User: The target is a bacterial CENP-V/GFA domain-containing protein.

Target sequence: MSHSYDGGCDHIHTRAEHDPIDNHTCHCSVCKRVTGQDTTHVVFFKHGDVAVDHPEKLNRQPFNDQNPNGPLELCTCADCGTPIMLDDKQSRIRAVVPNLMGFGSSIPDASYHAFYDPATGEPKPNDGRPVHEGLRPDFVWPEPS

Starting minibinder: GSPFSPEELERMIRATRARIEEIIDLQMGIPVVLAALLGGRRPSAEDQREAQRELNRLRRENYERLRALQEELARAQQ

Co-folded model of the target and the binder:
Amino acid sequence: MSHSYDGGCDHIHTRAEHDPIDNHTCHCSVCKRVTGQDTTHVVFFKHGDVAVDHPEKLNRQPFNDQNPNGPLELCTCADCGTPIMLDDKQSRIRAVVPNLMGFGSSIPDASYHAFYDPATGEPKPNDGRPVHEGLRPDFVWPEPS
Amino acid sequence: GSPFSPEELERMIRATRARIEEIIDLQMGIPVVLAALLGGRRPSAEDQREAQRELNRLRRENYERLRALQEELARAQQ
């Protein structure tokens, strides 16, 4: 397993130099609405562990378009529109959605299910991975970088 | 039976969905929210975990409300 991961598009290369700090399948309603997928594979890195080679080519918008004061920005390539990363306004993390952001099979599969709400009526995942109503219980936000 | 029209129920449903998304964003911003509540003190790992548990509970309550409103709307449209 490599300690570095590569993604991006033809115009912007994204590189993570260390392993993720969290790696989950997200069931939250924001991810469902924004991505149009039933679930979304979301991977957190410490903010300082992810870099792009052409940051001047990024357009930025709120990830949750219905809450512009939310904590995450969606960064897209200004040349082609490809999503590049989710950037935390508090500089704690940078997150990627591997299948949408040009990461091949190099990032490991998700280790758990996050933001599963039993009251929605969505069937509980039964793939043998842990299921939580939020982020995993032992997750702690890193210090801003 | 419902004291609310289908149009009122639809507005309440939209507001409840918006509230759920606000709670999710608060969960993604826990250290900032807690620092404000703690008078600027840096929240501990346990403070963060407790806040996440409380926000999970609040989000679940709002999903229960959403389901109830959707059932009421379905009855009002029969």

All structures and binding effects here come from computation, not measurement.

Does the binder variant I24M/G29A/Q52N show enhanced predicted affinity over the starting design, our first parent?

Advisor: No, predicted affinity is diminished. In the binder's first helix, M24 adds a contact with target F115, and A29 settles against target P71. In the second, N52 seems too short to keep glutamine's hydrogen bond to the target's L135 backbone, which may contribute to the decline.

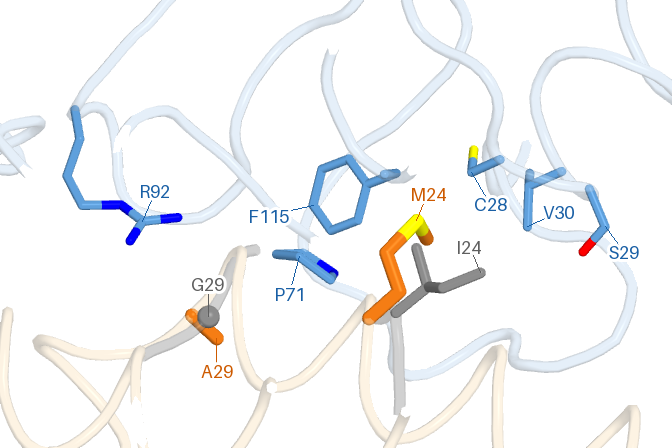
I24M and G29A near target C28, V30, P71 and F115, with old side chains gray, new ones orange and target residues blue. These views use one predicted model apiece and draw its polar contacts as dashes; the text follows the consensus of the predictions, so the two can differ.

User: Is E21D/R42P/Y63L predicted to be the better binder?

Advisor: No, it is predicted to be comparable, so the parent stays. Binder D21 loses touch with target V30 but keeps the salt bridge to R33, and L63 covers target D117 and T120 as tyrosine did. P42 gives up the binder loop's salt bridge to target E143, which therefore looks dispensable here.

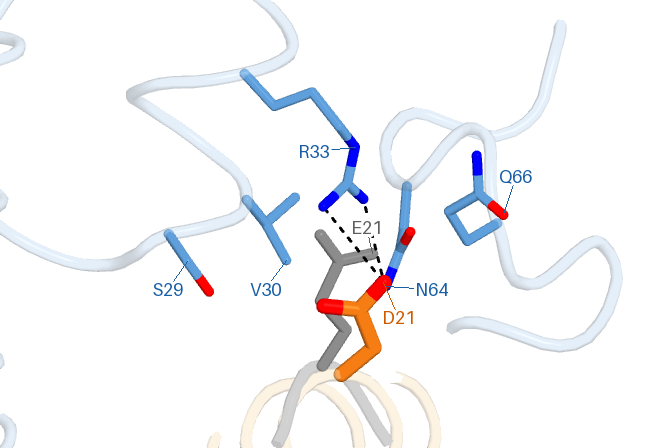
E21D beside target V30 and R33.

User: If the binder carried E21N/I30D/Y63H, would its predicted binding get stronger?

Advisor: No, it would be expected to weaken sharply. Binder N21 hydrogen-bonds to target S29 and Q66 but lacks the charge to pair with R33. D30 puts an acid where isoleucine only grazed target R92 and W141, while H63 adds a contact with target A119. The lost salt bridge is one plausible cause.

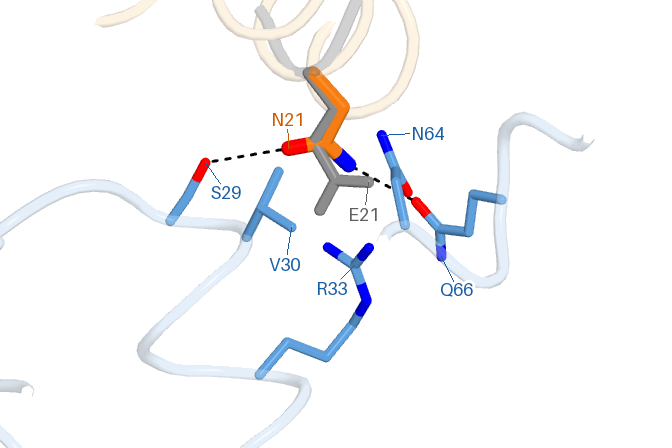
E21N among target S29, R33 and Q66.

User: Does I24V/G29S/R49Q enhance the modelled affinity?

Advisor: Yes, it is enhanced, and this variant becomes the parent. The smaller binder V24 still touches target C28 and V30, and S29, like glycine, only skims target P71 and R92. The clearest change is in the second helix, where Q49 trades arginine's contact with target P137 for a hydrogen bond to the D138 backbone. That may help, though no variant isolates it.

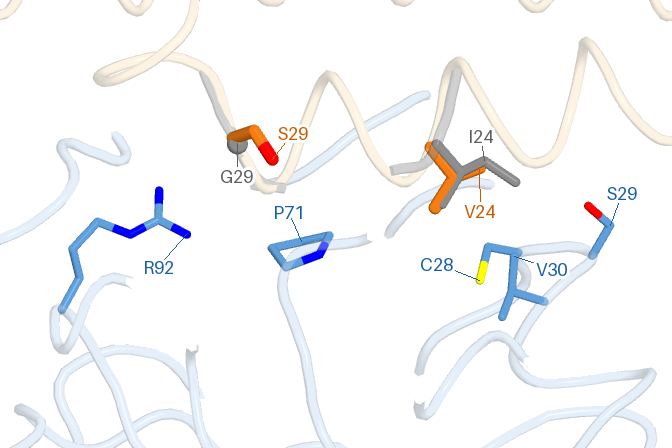
I24V and G29S near target C28, V30, P71 and R92.

User: Is Q27D/M28L/R59D/E64Q predicted to beat this parent?

Advisor: No, it is predicted to be far worse. Binder D59 loses arginine's hydrogen bond to the target's E133 backbone and sits near target D117, where like charges probably repel. L28 no longer reaches target F44, and D27 sets a charge against the ring of target F115. Q64 gives up only a glancing contact with target A119.

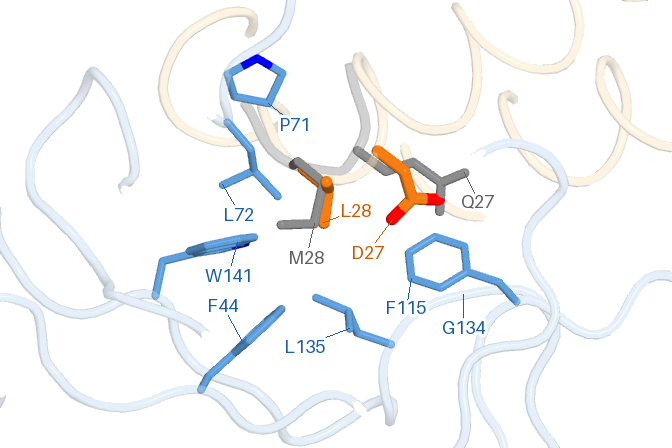
M28L and Q27D near target F44, L72, F115 and W141.

User: Would E21D/P31L/V32I/R60Q strengthen binding in the prediction?

Advisor: No, predicted binding would weaken greatly, and with no reliable complex the new contacts are unknown. In the parent, binder P31 rests on target W141, V32 touches target Q90, and R60 pairs with target E133. Q60 cannot form that salt bridge, and the bulkier L31 and I32 may fit poorly. E21D, tolerated earlier, is a less likely cause.

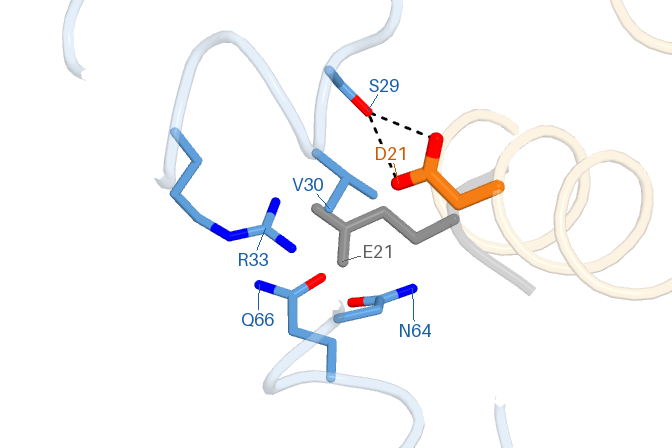
E21D with target V30, R33 and N64.

User: Does M28F/I30Y/R42L/R67E show enhanced computed affinity?

Advisor: No, computed affinity is diminished. Binder F28 keeps methionine's contacts with target F44, L72 and W141 and adds P71. However, Y30 finds no steady partner, L42 touches target E143 and P144 without a salt bridge, and E67 pulls back from target A119. These losses could mask any benefit from the ring.

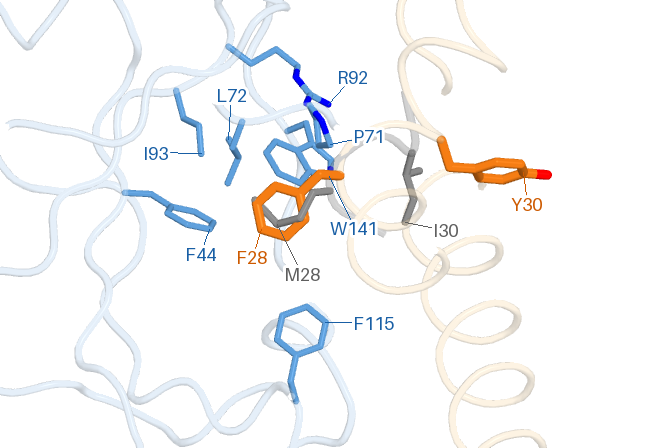
M28F and I30Y near target F44, P71, L72 and W141.

User: Is E21D/M28F/Q49R/Y63L predicted to be the better binder?

Advisor: No, it is predicted to be worse. Binder D21 keeps its salt bridge to target R33, F28 also reaches target F115, and L63 preserves tyrosine's contacts. Returning to R49 removes the hydrogen bond to the target's D138 backbone and leaves only glancing contacts, which is consistent with glutamine being useful there.

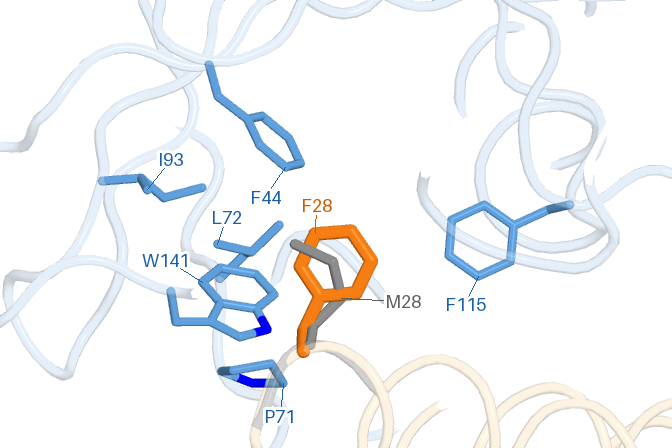
M28F among target F44, P71, L72, F115 and W141.

User: With V24R/M28Q/R42L/A45V, would predicted binding get stronger?

Advisor: No, it would be expected to weaken drastically, and no dependable binding arrangement emerges. Binder R24 brings a long, charged chain to the spot beside target C28 and V30, and Q28 puts a polar amide where methionine met target F44, L72 and W141. Both seem ill suited to nonpolar surfaces. L42 cannot pair with target E143, and V45 adds bulk by target V140.

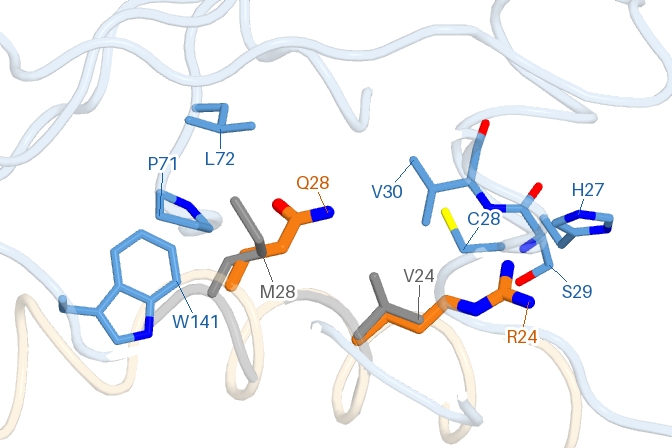
M28Q and V24R, overlaid on the parent's pose, near target C28, V30, L72 and W141.

User: Does M28I/S29Q/Q48N/R59H show enhanced predicted affinity?

Advisor: No, predicted affinity is greatly diminished. Binder I28 gains target P71 and F115 but loses F44 and L72, and the shorter N48 drops glutamine's hydrogen bond to the target's W141 backbone. Q29 bonds to the target's N69 backbone, and H59 switches from target E133 to D117, but these new bonds apparently do not compensate.

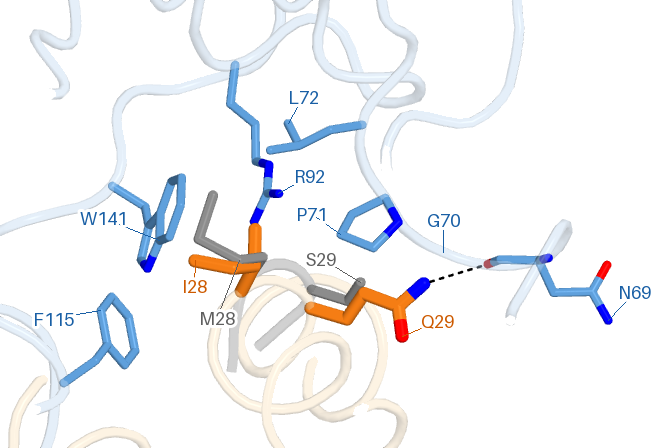
M28I and S29Q near target N69, P71, L72, F115 and W141.

User: Is Q27M/M28W/P31M/N56S predicted to bind better than the parent?

Advisor: No, it is predicted to bind far worse. Binder W28 picks up target P71 and F115 but loses F44 and W141, so tryptophan may be too large to seat properly. M27 and M31 retain their contacts with target F115 and W141, respectively, while the small S56 largely withdraws from target E133.

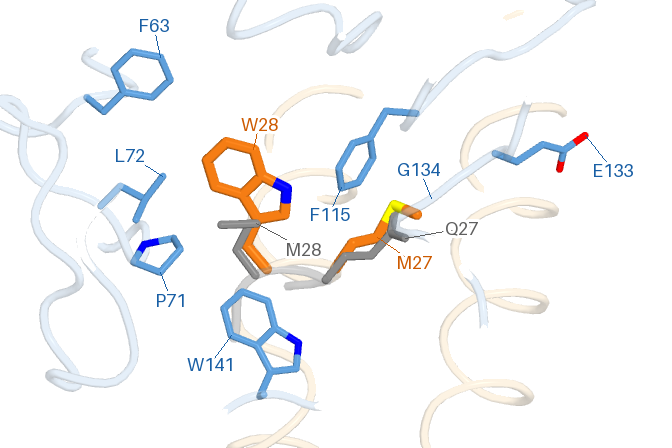
M28W and Q27M near target P71, L72, F115 and W141.

User: If the binder carried D25L/A45R/Q49L, would modelled binding strengthen?

Advisor: No, modelled binding would weaken severely, leaving no trustworthy complex. In the parent, binder D25 hydrogen-bonds to target N64 and N67, and Q49 to the target's D138 backbone. Leucine side chains can make none of these bonds. R45 may also crowd target V140, where alanine sat.

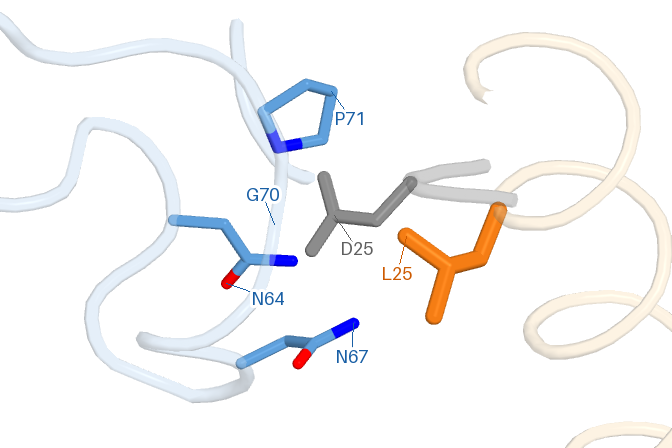
D25L with target N64, N67, G70 and P71.

User: Does E21R/P31S/A45G enhance the computed affinity?

Advisor: No, computed affinity is much diminished, and the binder's placement is uncertain. Binder R21 replaces the acid paired with target R33 by a like charge, which probably repels it. S31 and G45 offer less nonpolar surface to target W141 and V140, and glycine may loosen the second helix.

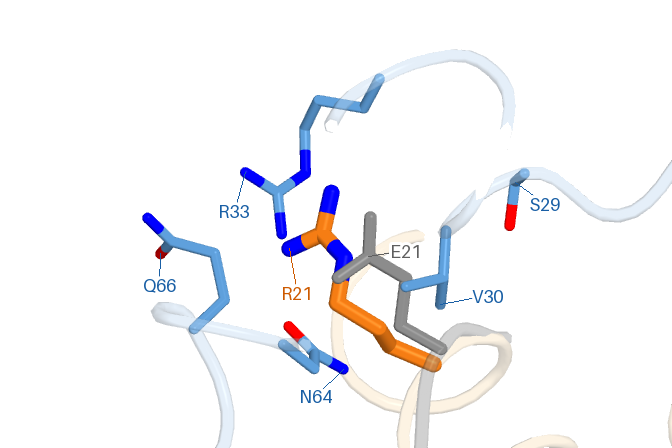
E21R, overlaid on the parent's pose, near target V30, R33 and N64.

User: Is E21A/A45V/R59M predicted to be the better binder?

Advisor: No, it is predicted to be far worse. Binder A21 loses glutamate's links to target V30, R33 and N64. M59 touches target E133 without arginine's hydrogen bond, while V45 still meets target V140. Binder D25 also loses its bond to target N64, suggesting that the first helix shifts without its anchor.

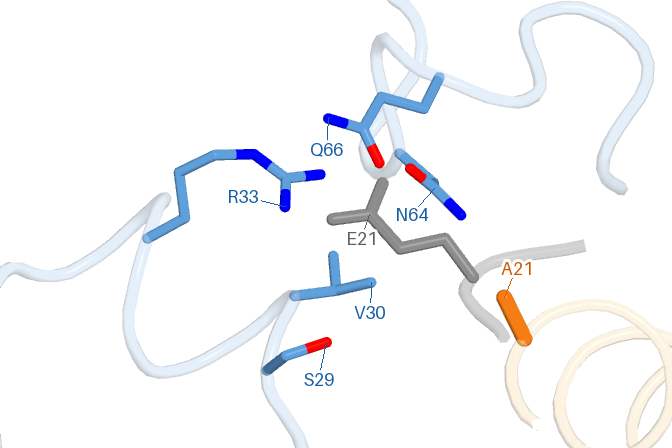
E21A near target V30, R33 and N64.

User: Would E21R/Q27D/Q49L/R59H make predicted binding stronger?

Advisor: No, it would be expected to weaken markedly, with no credible complex to inspect. Judging from the parent, binder R21 would face the like charge of target R33, and D27 would put an acid by target F115. L49 cannot keep the side-chain bond to target D138, and H59 may fall short of target E133.

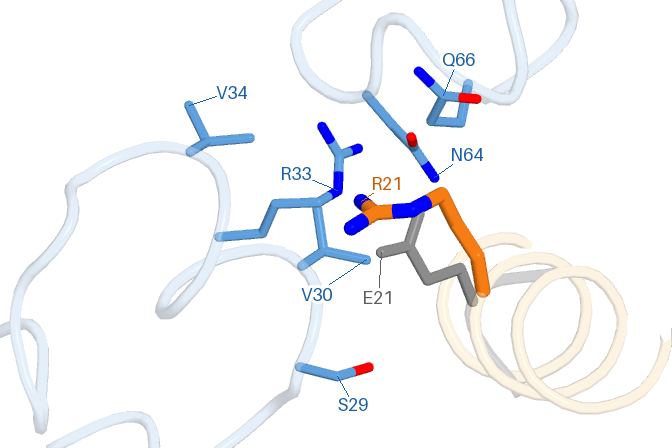
E21R, overlaid on the parent's pose, beside target S29, V30 and R33.

User: Does E21D/E22Y/Q27I/M28F show enhanced predicted affinity?

Advisor: Yes, predicted affinity is enhanced, and this variant becomes the parent. Binder D21 keeps the salt bridge to target R33 and hydrogen-bonds to S29. Y22 lies against target N67, where glutamate had no steady partner. I27 replaces a polar side chain at target F115, and F28 spans target F44, P71, L72, F115 and W141. The gain may reflect better nonpolar packing, but E21D and M28F also appeared together in a weaker variant, so no single mutation earns the credit.

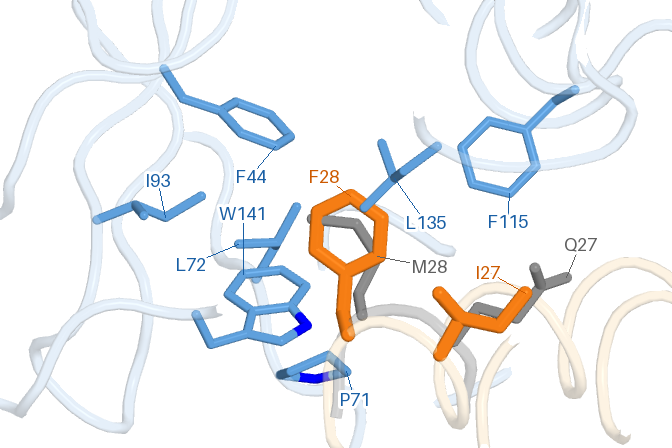
M28F and Q27I among target F44, P71, L72, F115 and W141.

User: Which design is best overall, and what does this target want from a binder?

Advisor: The best combines I24V/G29S/R49Q with E21D/E22Y/Q27I/M28F. It is predicted to bind better than the starting design, with a confidently modelled interface.

Final sequence: GSPFSPEELERMIRATRARIDYIVDLIFSIPVVLAALLGGRRPSAEDQQEAQRELNRLRRENYERLRALQEELARAQQ

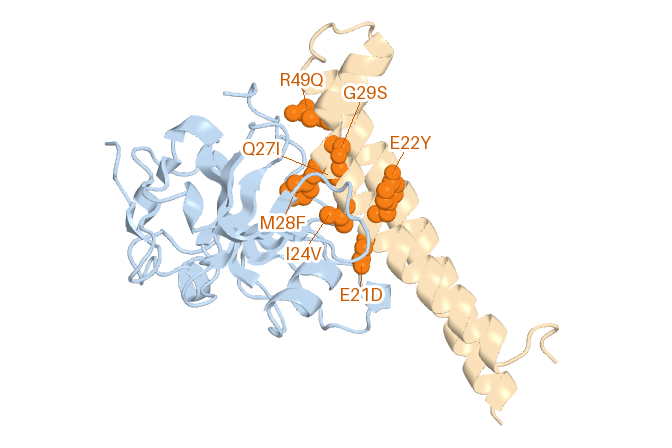
The whole final complex, with the target pale blue, the binder pale orange and side chains that differ from the start as orange spheres.

Because mutations always came in groups, these preferences are inferences. The predictions favor a nonpolar center on the binder's first helix. Position 28 suits phenylalanine or methionine, which reach target F44, L72 and W141 together. The best design flanks it with V24 and I27 against target F115 and P31 against target W141. Beside this center, the predictions favor an acid at binder position 21 for target R33, and D25 for target N64 and N67, with room for Y22 alongside.

On the second helix, they favor a small alanine at 45 against target V140, and side chains long enough to hydrogen-bond to the target's backbone: glutamines at 48, 49 and 52, and arginine at 59. Binder positions 42 and 63 look more forgiving.

The predictions argue against a neutral or positive residue at binder position 21, charges at 24 or 27, leucine, isoleucine, glutamine or tryptophan at 28, an acid at 59, and shortening or removing the polar groups that reach the target's backbone.